# Antibody variants against PrrA

The target is the transcriptional regulatory protein PrrA from Bacillota.

Target sequence: MPETMTFGEVTVDFSGYAARDREGKIDLTPREIDLLRLFVEHKGLVLTRNQILDELWGDDNPIIDRTVDTYVKNLRKKLRLDCLVTVKGIGYKFEVGR

Starting antibody Fv, numbered sequentially along each chain: VH: QVQLVQSGAEVKKPGASVKVSCKASGYTFIEYDMHWVRQAPGQGLEWIGYIRPGDGTKYYNQKFKNRVTMTRDTSTSTAYMELSRLRSEDTAVYYCAREDSDEDDTEYGMDIWGQGTTLTVSS VL: DIQMTQSPSSLSASVGDRVTITCKASQSLDLSNTNVLNWYQQKPGKAPKLLIYAASKLQSGVPSRFSGSGSGTDFTLTISPVQAEDFATYYCQQLSRTPVTFGAGTKLELK

The predicted pose of the binder on its target:
């Protein structure tokens, strides 16, 4: 797992919990960075909402799993990602080679 | 036309079970979560749980965890809720409701509701 | 569990009035700047109908006289101007945390 990755114009520092583009800092929450890391670590695999929820919020959490969709939406928007693919009714996949 | 059509009214004795059906039409059944909500006479709305038809994920309100079973049949686009060990306080109208779940841009609501199934539990 | 407290429990209004209904959550509903707080209208003998989702977004086909606002723990549904067909009970709902919970309802009666 690399310490930093670039997505188009955006550079994400997974160890430093920071993201930047040419115009400066991009405000990602630690949870959003952890979500991106999880997808990068599982390239090409479909992760269900429950799998994502368990990894990032733990097994005994009160958050409904549909909340994952909100985090994915925000992550896509903030980083202008096109590599994070929705598998309708199942979950999400980080596409290899994007 | 998107709609949810539920099975008819039921009258049961305490201790029995009931199974309510909810048939979906006009949309892709496996792409939207299905919730079950009940309303006792003159009372507010109470959430029972949901099922995700696409992957079979289920989550039950802890209040009902040991008495409720949610299933679905994707070949008929039908969701089911079974409630066992019925009591008089289970007398209510039971609704199925689709959650609006555009994963790309949604912020959720229960946008389509069934007509309701009246359950009466009496000695 | 998150308790949803609506007020008032009932109110009367005339056609043309501005009506405000409040909903308070026992814990913040804010997750990643999103508040999954919904408003429903229910008429006697009918299923609830979604009016507002995500605190402030108007459901398709719902008249613009309905609006929602708020974040965190405090939320408001506003009807302005009230019409004769708006006689109903209104419920708030949080859909962020399990169990999903509703307010007790606010009955709007036309004078």
């Amino acid at each position: 797992m690399p310490e930093t990755m670039t997505f188009g114009e955006v550079t994400v520092d997974f160890s430093g919990y920071a993201a930047r583009d040419r115009e400066g800092k991009i405000d990602l929450t630690p949870r959003e960075i952890d979500l991106l890391r999880l997808f990068v670590e599982h390239k090409g695999l479909v992760l269900t909402r429950n799998q994502i929820l368990d990894e990032l919020w733990g097994d005994d959490n009160p958050i409904i799993d549909r909340t994952v969709d909100t985090y994915v939406k925000n992550l896509r928007k903030k980083l202008r990602l096109d590599c994070l693919v929705t598998v309708k009714g199942i979950g999400y996949k980080f596409e290899v080679g994007r | 036309q998107v709609q949810l059509v539920q099975s008819g009214a039921e009258v049961k004795k305490p201790g029995a079970s009931v199974k309510v059906s909810c048939k979906a039409s006009g949309y892709t059944f496996i792409e939207y979560d299905m919730h079950w909500v009940r309303q006792a006479p003159g009372q507010g709305l109470e959430w029972i749980g949901y099922i995700r038809p696409g992957d079979g994920t289920k989550y039950y309100n802890q209040k009902f965890k040991n008495r409720v079973t949610m299933t679905r049949d994707t070949s008929t686009s039908t969701a089911y809720m079974e409630l066992s060990r019925l009591r008089s306080e289970d007398t209510a109208v039971y609704y199925c409701a689709r959650e609006d779940s555009d994963e790309d841009d949604t912020e959720y609501g229960m946008d389509i509701w069934g007509q309701g199934t009246t359950l009466t539990v009496s000695s | 569990d998150i308790q949803m407290t609506q007020s008032p429990s009932s109110l009367s209004a005339s056609v043309g009035d501005r009506v405000t209904i409040t909903c308070k959550a026992s814990q913040s509903l804010d997750l990643s700047n999103t508040n999954v707080l919904n408003w429903y209208q229910q008429k006697p003998g009918k299923a609830p109908k979604l009016l507002i989702y995500a605190a402030s977004k108007l459901q398709s086909g719902v008249p613009s006289r309905f609006s929602g606002s708020g974040s965190g723990t405090d939320f408001t549904l506003t009807i302005s101007p009230v019409q004769a067909e708006d006689f109903a009970t209104y419920y708030c709902q949080q859909l962020s945390r399990t169990p999903v919970t509703f307010g007790a309802g606010t009955k709007l009666e036309l004078k």

All structures and binding effects described here are computed rather than measured.

## Heavy-chain T106->L and light-chain S96->L

The predicted consequence of heavy-chain T106->L with light-chain S96->L is stronger binding. In CDR-H3, T106 only grazes target K73, whereas the larger leucine rests against target D69, T70 and K73. Even charged side chains offer carbon surfaces for a leucine to cover. In CDR-L3, position 96 loses its backbone hydrogen bond with target I64.

The added packing may explain the gain, but the pose also shifts, and neither mutation is tested alone. Both carry forward as the running best.

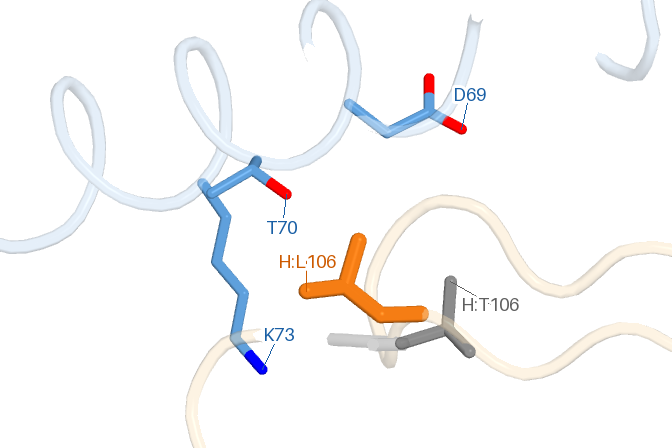
Heavy-chain T106->L, with the old side chain gray, the new one orange, and target D69, T70 and K73 blue. In every panel, a dashed line is a polar contact in that particular model; the text goes by what most predictions agree on, which may be fewer bonds.

## Heavy-chain Y108->F and light-chain L31->G

With heavy-chain Y108->F and light-chain L31->G, predicted binding suffers badly. Both original residues, in CDR-H3 and CDR-L1 respectively, lie against target R66, and Y108 also hydrogen-bonds to target D69. Phenylalanine lacks the hydroxyl for that bond, and glycine has no side chain to pack. Either loss could matter, but the mutant has no reliable bound structure to inspect.

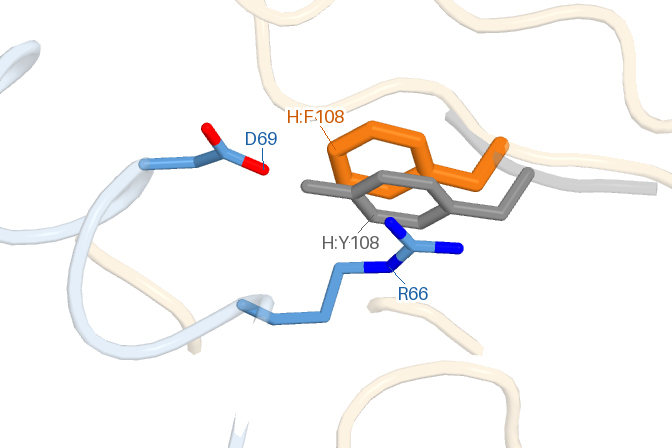
Heavy-chain Y108->F beside target R66 and D69.

## Heavy-chain Y59->L and E99->W

For the heavy-chain Y59->L and E99->W mutant, we'd expect binding to be far weaker than the running best's. Y59 in CDR-H2 only brushes target P62 and I63, while E99 in CDR-H3 forms a salt bridge with target R66. Trading that charge for a bulky ring is a plausible cause. However, the mutant cannot be placed with confidence, and Y59->L may contribute.

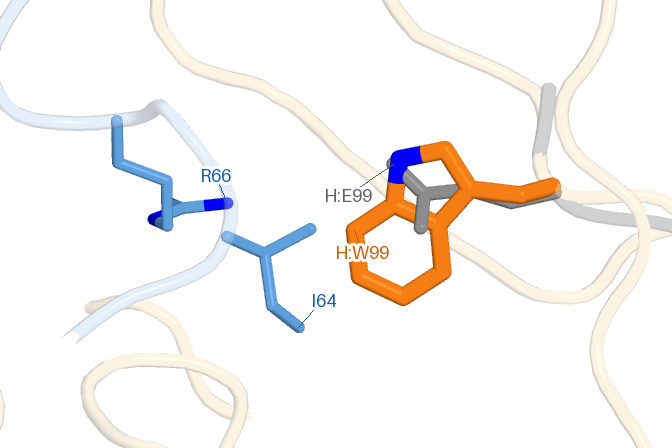
Heavy-chain E99->W beside target I64 and R66.

## Heavy-chain Y108->E

The computed verdict on heavy-chain Y108->E is a severely impaired binder. Glutamate might seem a good partner for target R66, but it removes the ring lying against that arginine and could bring a negative charge near target D69. This remains an inference, since no dependable pose emerges.

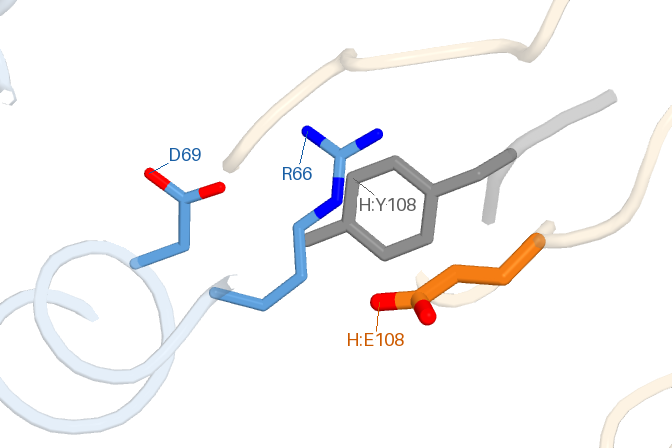
Heavy-chain Y108->E beside target R66 and D69.

## Heavy-chain R52->Y and E103->D

Heavy-chain R52->Y with E103->D is predicted to impair binding greatly. R52 in CDR-H2 forms a salt bridge with target D65. E103 in CDR-H3 forms another with target R49 and hydrogen-bonds to the backbone of target G89. Tyrosine is uncharged, and aspartate reaches less far than glutamate, so both bridges may be at risk. The mutant's placement is too uncertain to confirm either loss.

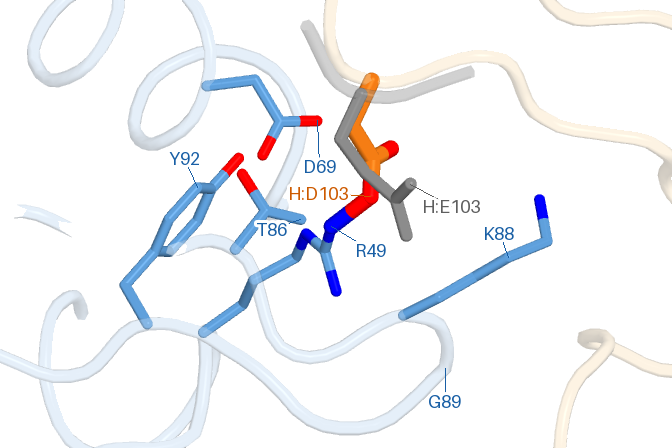
Heavy-chain E103->D among target R49, D69, T86, K88, G89 and Y92.

## Heavy-chain D33->A

In the prediction, the heavy-chain D33->A mutant looks like a better binder than the running best. D33 in CDR-H1 sits near target D65, another negative charge, while alanine makes no lasting target contact. Heavy-chain Y50 now settles against target I64 and D65 and hydrogen-bonds to the D65 backbone, although some heavy-chain contacts with target K88 disappear.

Relief of repulsion is the likely benefit: a residue can help without making a contact of its own. D33->A carries forward.

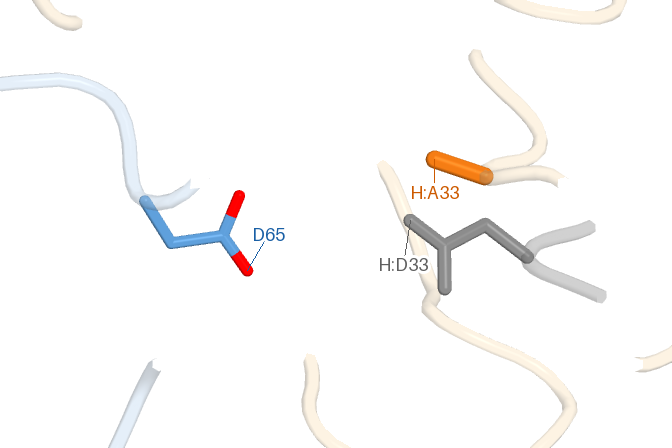
Heavy-chain D33->A beside target D65.

## Heavy-chain T57->S

The modelled consequence of heavy-chain T57->S is strengthened binding. This CDR-H2 threonine rests on target N50, which serine, a methyl group smaller, scarcely reaches. That local change does not explain the gain, which may come from CDR-H3. There, heavy-chain S101 gains packing with target R66, E103 with target R49, and D102 forms a salt bridge with target K88, though heavy-chain D104 loses a backbone hydrogen bond to target K73. T57->S joins the running best.

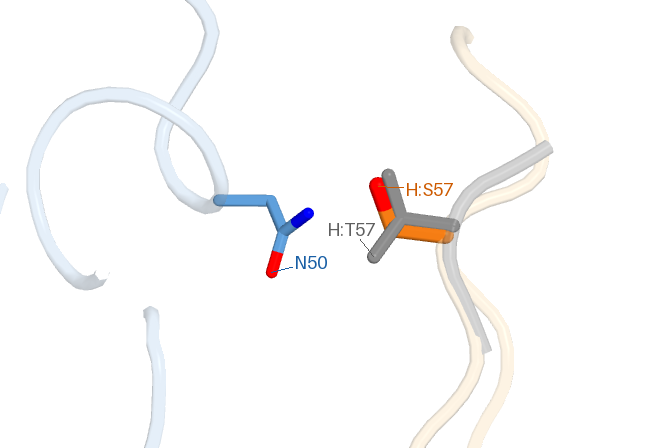
Heavy-chain T57->S beside target N50.

## Heavy-chain R52->T

With heavy-chain R52->T, computed binding suffers greatly. Although the arginine lies near the positive target R49, it packs against both R49 and D65 and pairs with the charge of D65. Threonine keeps no steady hold on the target. The pose shifts and heavy-chain Y50 also loses its D65 contacts, suggesting that the salt bridge is worth the nearby repulsion.

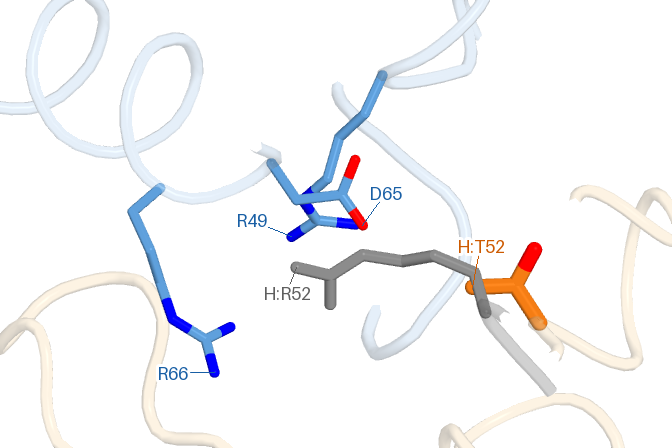
Heavy-chain R52->T beside target R49, D65 and R66.

## Heavy-chain R52->F

For heavy-chain R52->F, we'd expect much weaker binding than the running best's. Phenylalanine offers bulk but cannot form the salt bridge with target D65, and it merely skims target G89. New contacts elsewhere, including heavy-chain I30 against target I90, apparently do not compensate.

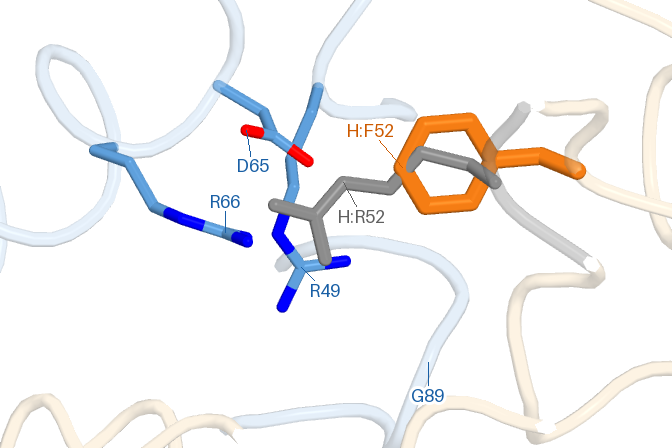
Heavy-chain R52->F beside target R49, D65, R66 and G89.

## Heavy-chain R52->P

For heavy-chain R52->P, the predicted verdict is a greatly impaired binder. Proline still lies against target D65, but the salt bridge is gone, as is the one between heavy-chain D104 and target K88. Touching D65 seems a poor substitute for complementing its charge.

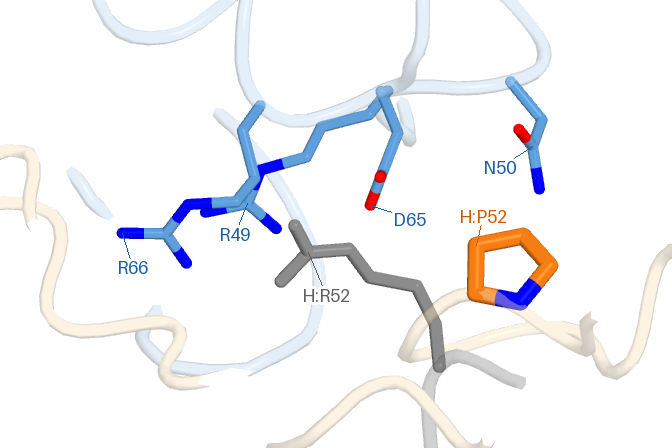
Heavy-chain R52->P beside target R49, N50, D65 and R66.

## Light-chain L95->F

Light-chain L95->F is expected to impair binding. This CDR-L3 leucine nestles against target I64, a natural match of aliphatic side chains. Phenylalanine keeps the backbone hydrogen bond to target R66 but packs against R66 instead of I64. Heavy-chain Y50 also loses its bond to the target D65 backbone, so the larger ring may disturb the surrounding fit.

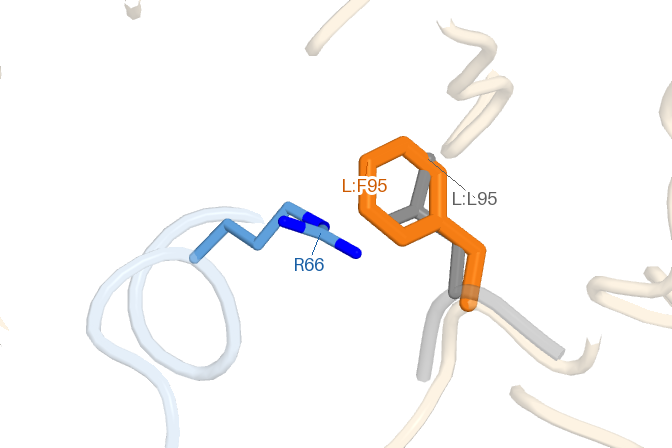
Light-chain L95->F beside target R66, with the old binder laid onto the new pose.

## Light-chain T98->Y

As modelled, the light-chain T98->Y mutant looks like a far worse binder than the running best. T98 in CDR-L3 hydrogen-bonds to the backbone of target P62 through both its own backbone and its hydroxyl. Tyrosine keeps only the first of these, while spreading over target P62, I63 and I64 and bonding to the D65 backbone.

Meanwhile, heavy-chain Y50 loses its own I64 packing and D65 backbone bond. The new tyrosine may be competing for a patch that is already occupied.

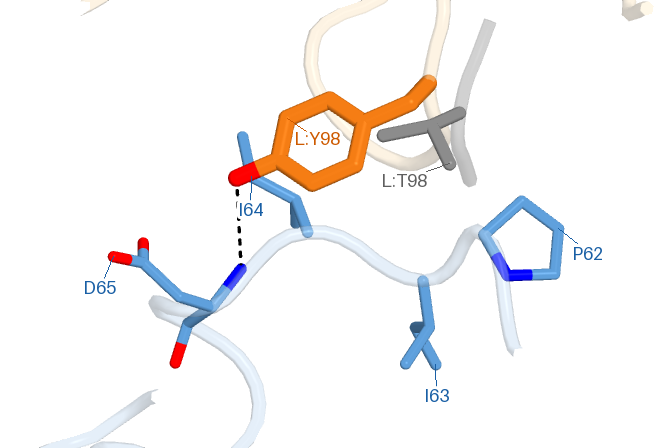
Light-chain T98->Y beside target P62, I63, I64 and D65.

## Heavy-chain S101->E and light-chain T98->V

The expected consequence of heavy-chain S101->E with light-chain T98->V is weakened binding. In CDR-H3, position 101 trades packing against target R66 for a salt bridge with target R49, but its new charge sits near target D69. Heavy-chain E103 loses its own bridge to R49, so that pairing simply changes hands. Valine at light-chain 98 contacts target P62 and I64 but lacks the hydroxyl that bonds to the P62 backbone. Either mutation could be responsible.

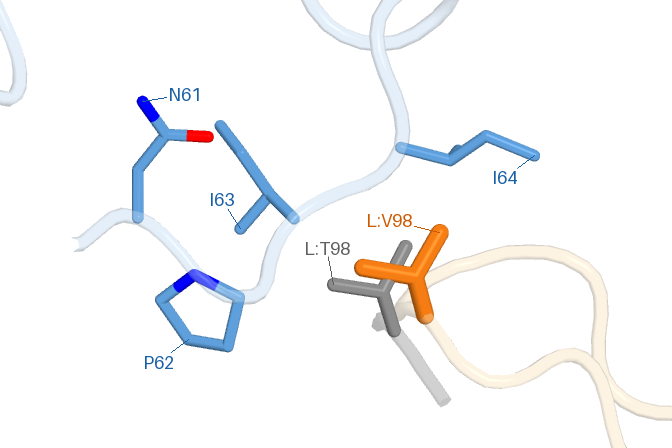
Light-chain T98->V beside target N61, P62, I63 and I64.

## Heavy-chain R52->V

With heavy-chain R52->V, predicted binding suffers. Valine makes only glancing contact with target D65 and G89, and both the salt bridge and heavy-chain Y50's contacts with D65 are lost. The contacts do not explain why the setback is smaller than with threonine, phenylalanine or proline.

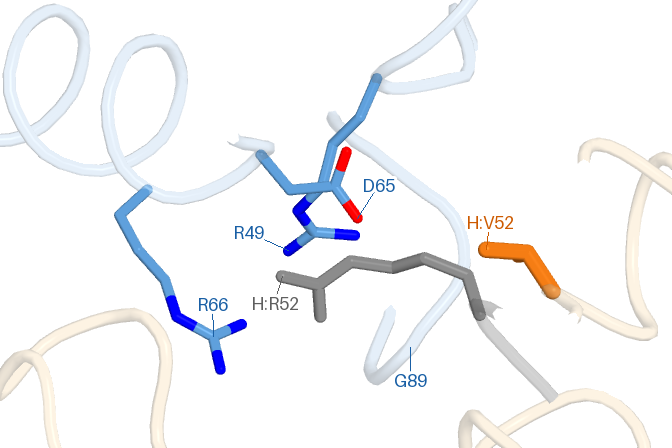
Heavy-chain R52->V beside target R49, D65, R66 and G89.

## Heavy-chain R52->F and S57->T

For heavy-chain R52->F with S57->T, we'd expect binding to be far weaker than the running best's. Threonine restores packing against target N50, but phenylalanine only brushes target D65 and G89. R52->F alone also fares far worse, so the missing salt bridge is the likely main cause, and threonine offers no rescue.

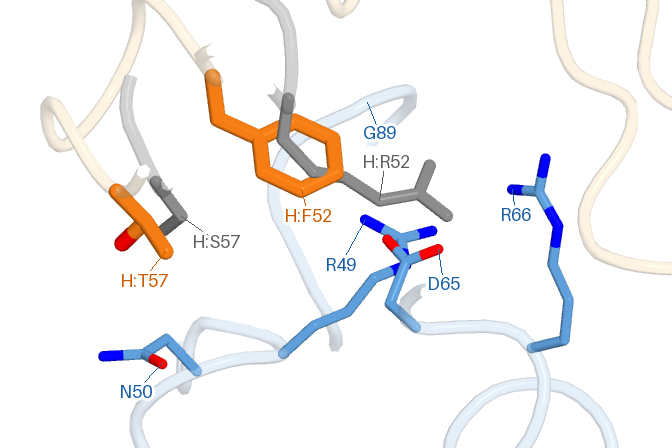
Heavy-chain R52->F and S57->T beside target R49, N50, D65, R66 and G89.

## The overall best design

The best design carries heavy-chain D33->A, T57->S and T106->L, plus light-chain S96->L. It is predicted to bind far better than the start, with a confidently modelled interface.

Final sequence: VH: QVQLVQSGAEVKKPGASVKVSCKASGYTFIEYAMHWVRQAPGQGLEWIGYIRPGDGSKYYNQKFKNRVTMTRDTSTSTAYMELSRLRSEDTAVYYCAREDSDEDDLEYGMDIWGQGTTLTVSS VL: DIQMTQSPSSLSASVGDRVTITCKASQSLDLSNTNVLNWYQQKPGKAPKLLIYAASKLQSGVPSRFSGSGSGTDFTLTISPVQAEDFATYYCQQLLRTPVTFGAGTKLELK

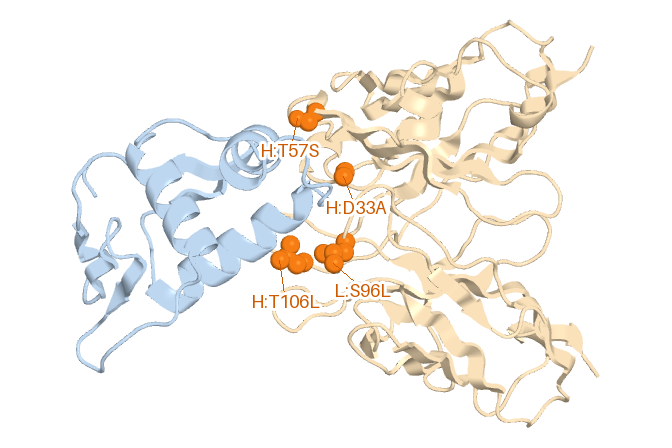
The final complex, with the target pale blue, the binder pale orange, and side chains that differ from the start as orange spheres.

## What PrrA wants from a binder

The predictions favor matched charges around target D65 and R66. The clearest case is arginine at heavy-chain 52, which pairs with D65 and outperforms every replacement tried. Heavy-chain E99 pairs with target R66 and E103 with target R49, though each is changed only in a double mutant. Heavy-chain D102 and D104, both untested, pair with target K88.

For packing, the favored design has tyrosine at heavy-chain 108 against target R66, leucine at heavy-chain 106 along the same helix, and light-chain L95 and heavy-chain Y50 against target I64. Light-chain L96 and T98 make backbone hydrogen bonds to the target loop at I64 and P62. Small side chains are preferred at heavy-chain 33 (alanine), heavy-chain 57 (serine) and light-chain 98 (threonine).

The predictions argue against acidic residues near target D65, glutamate in place of heavy-chain Y108, and bulky aromatic rings at light-chain 95 or 98, where new contacts appear to come at the expense of existing ones.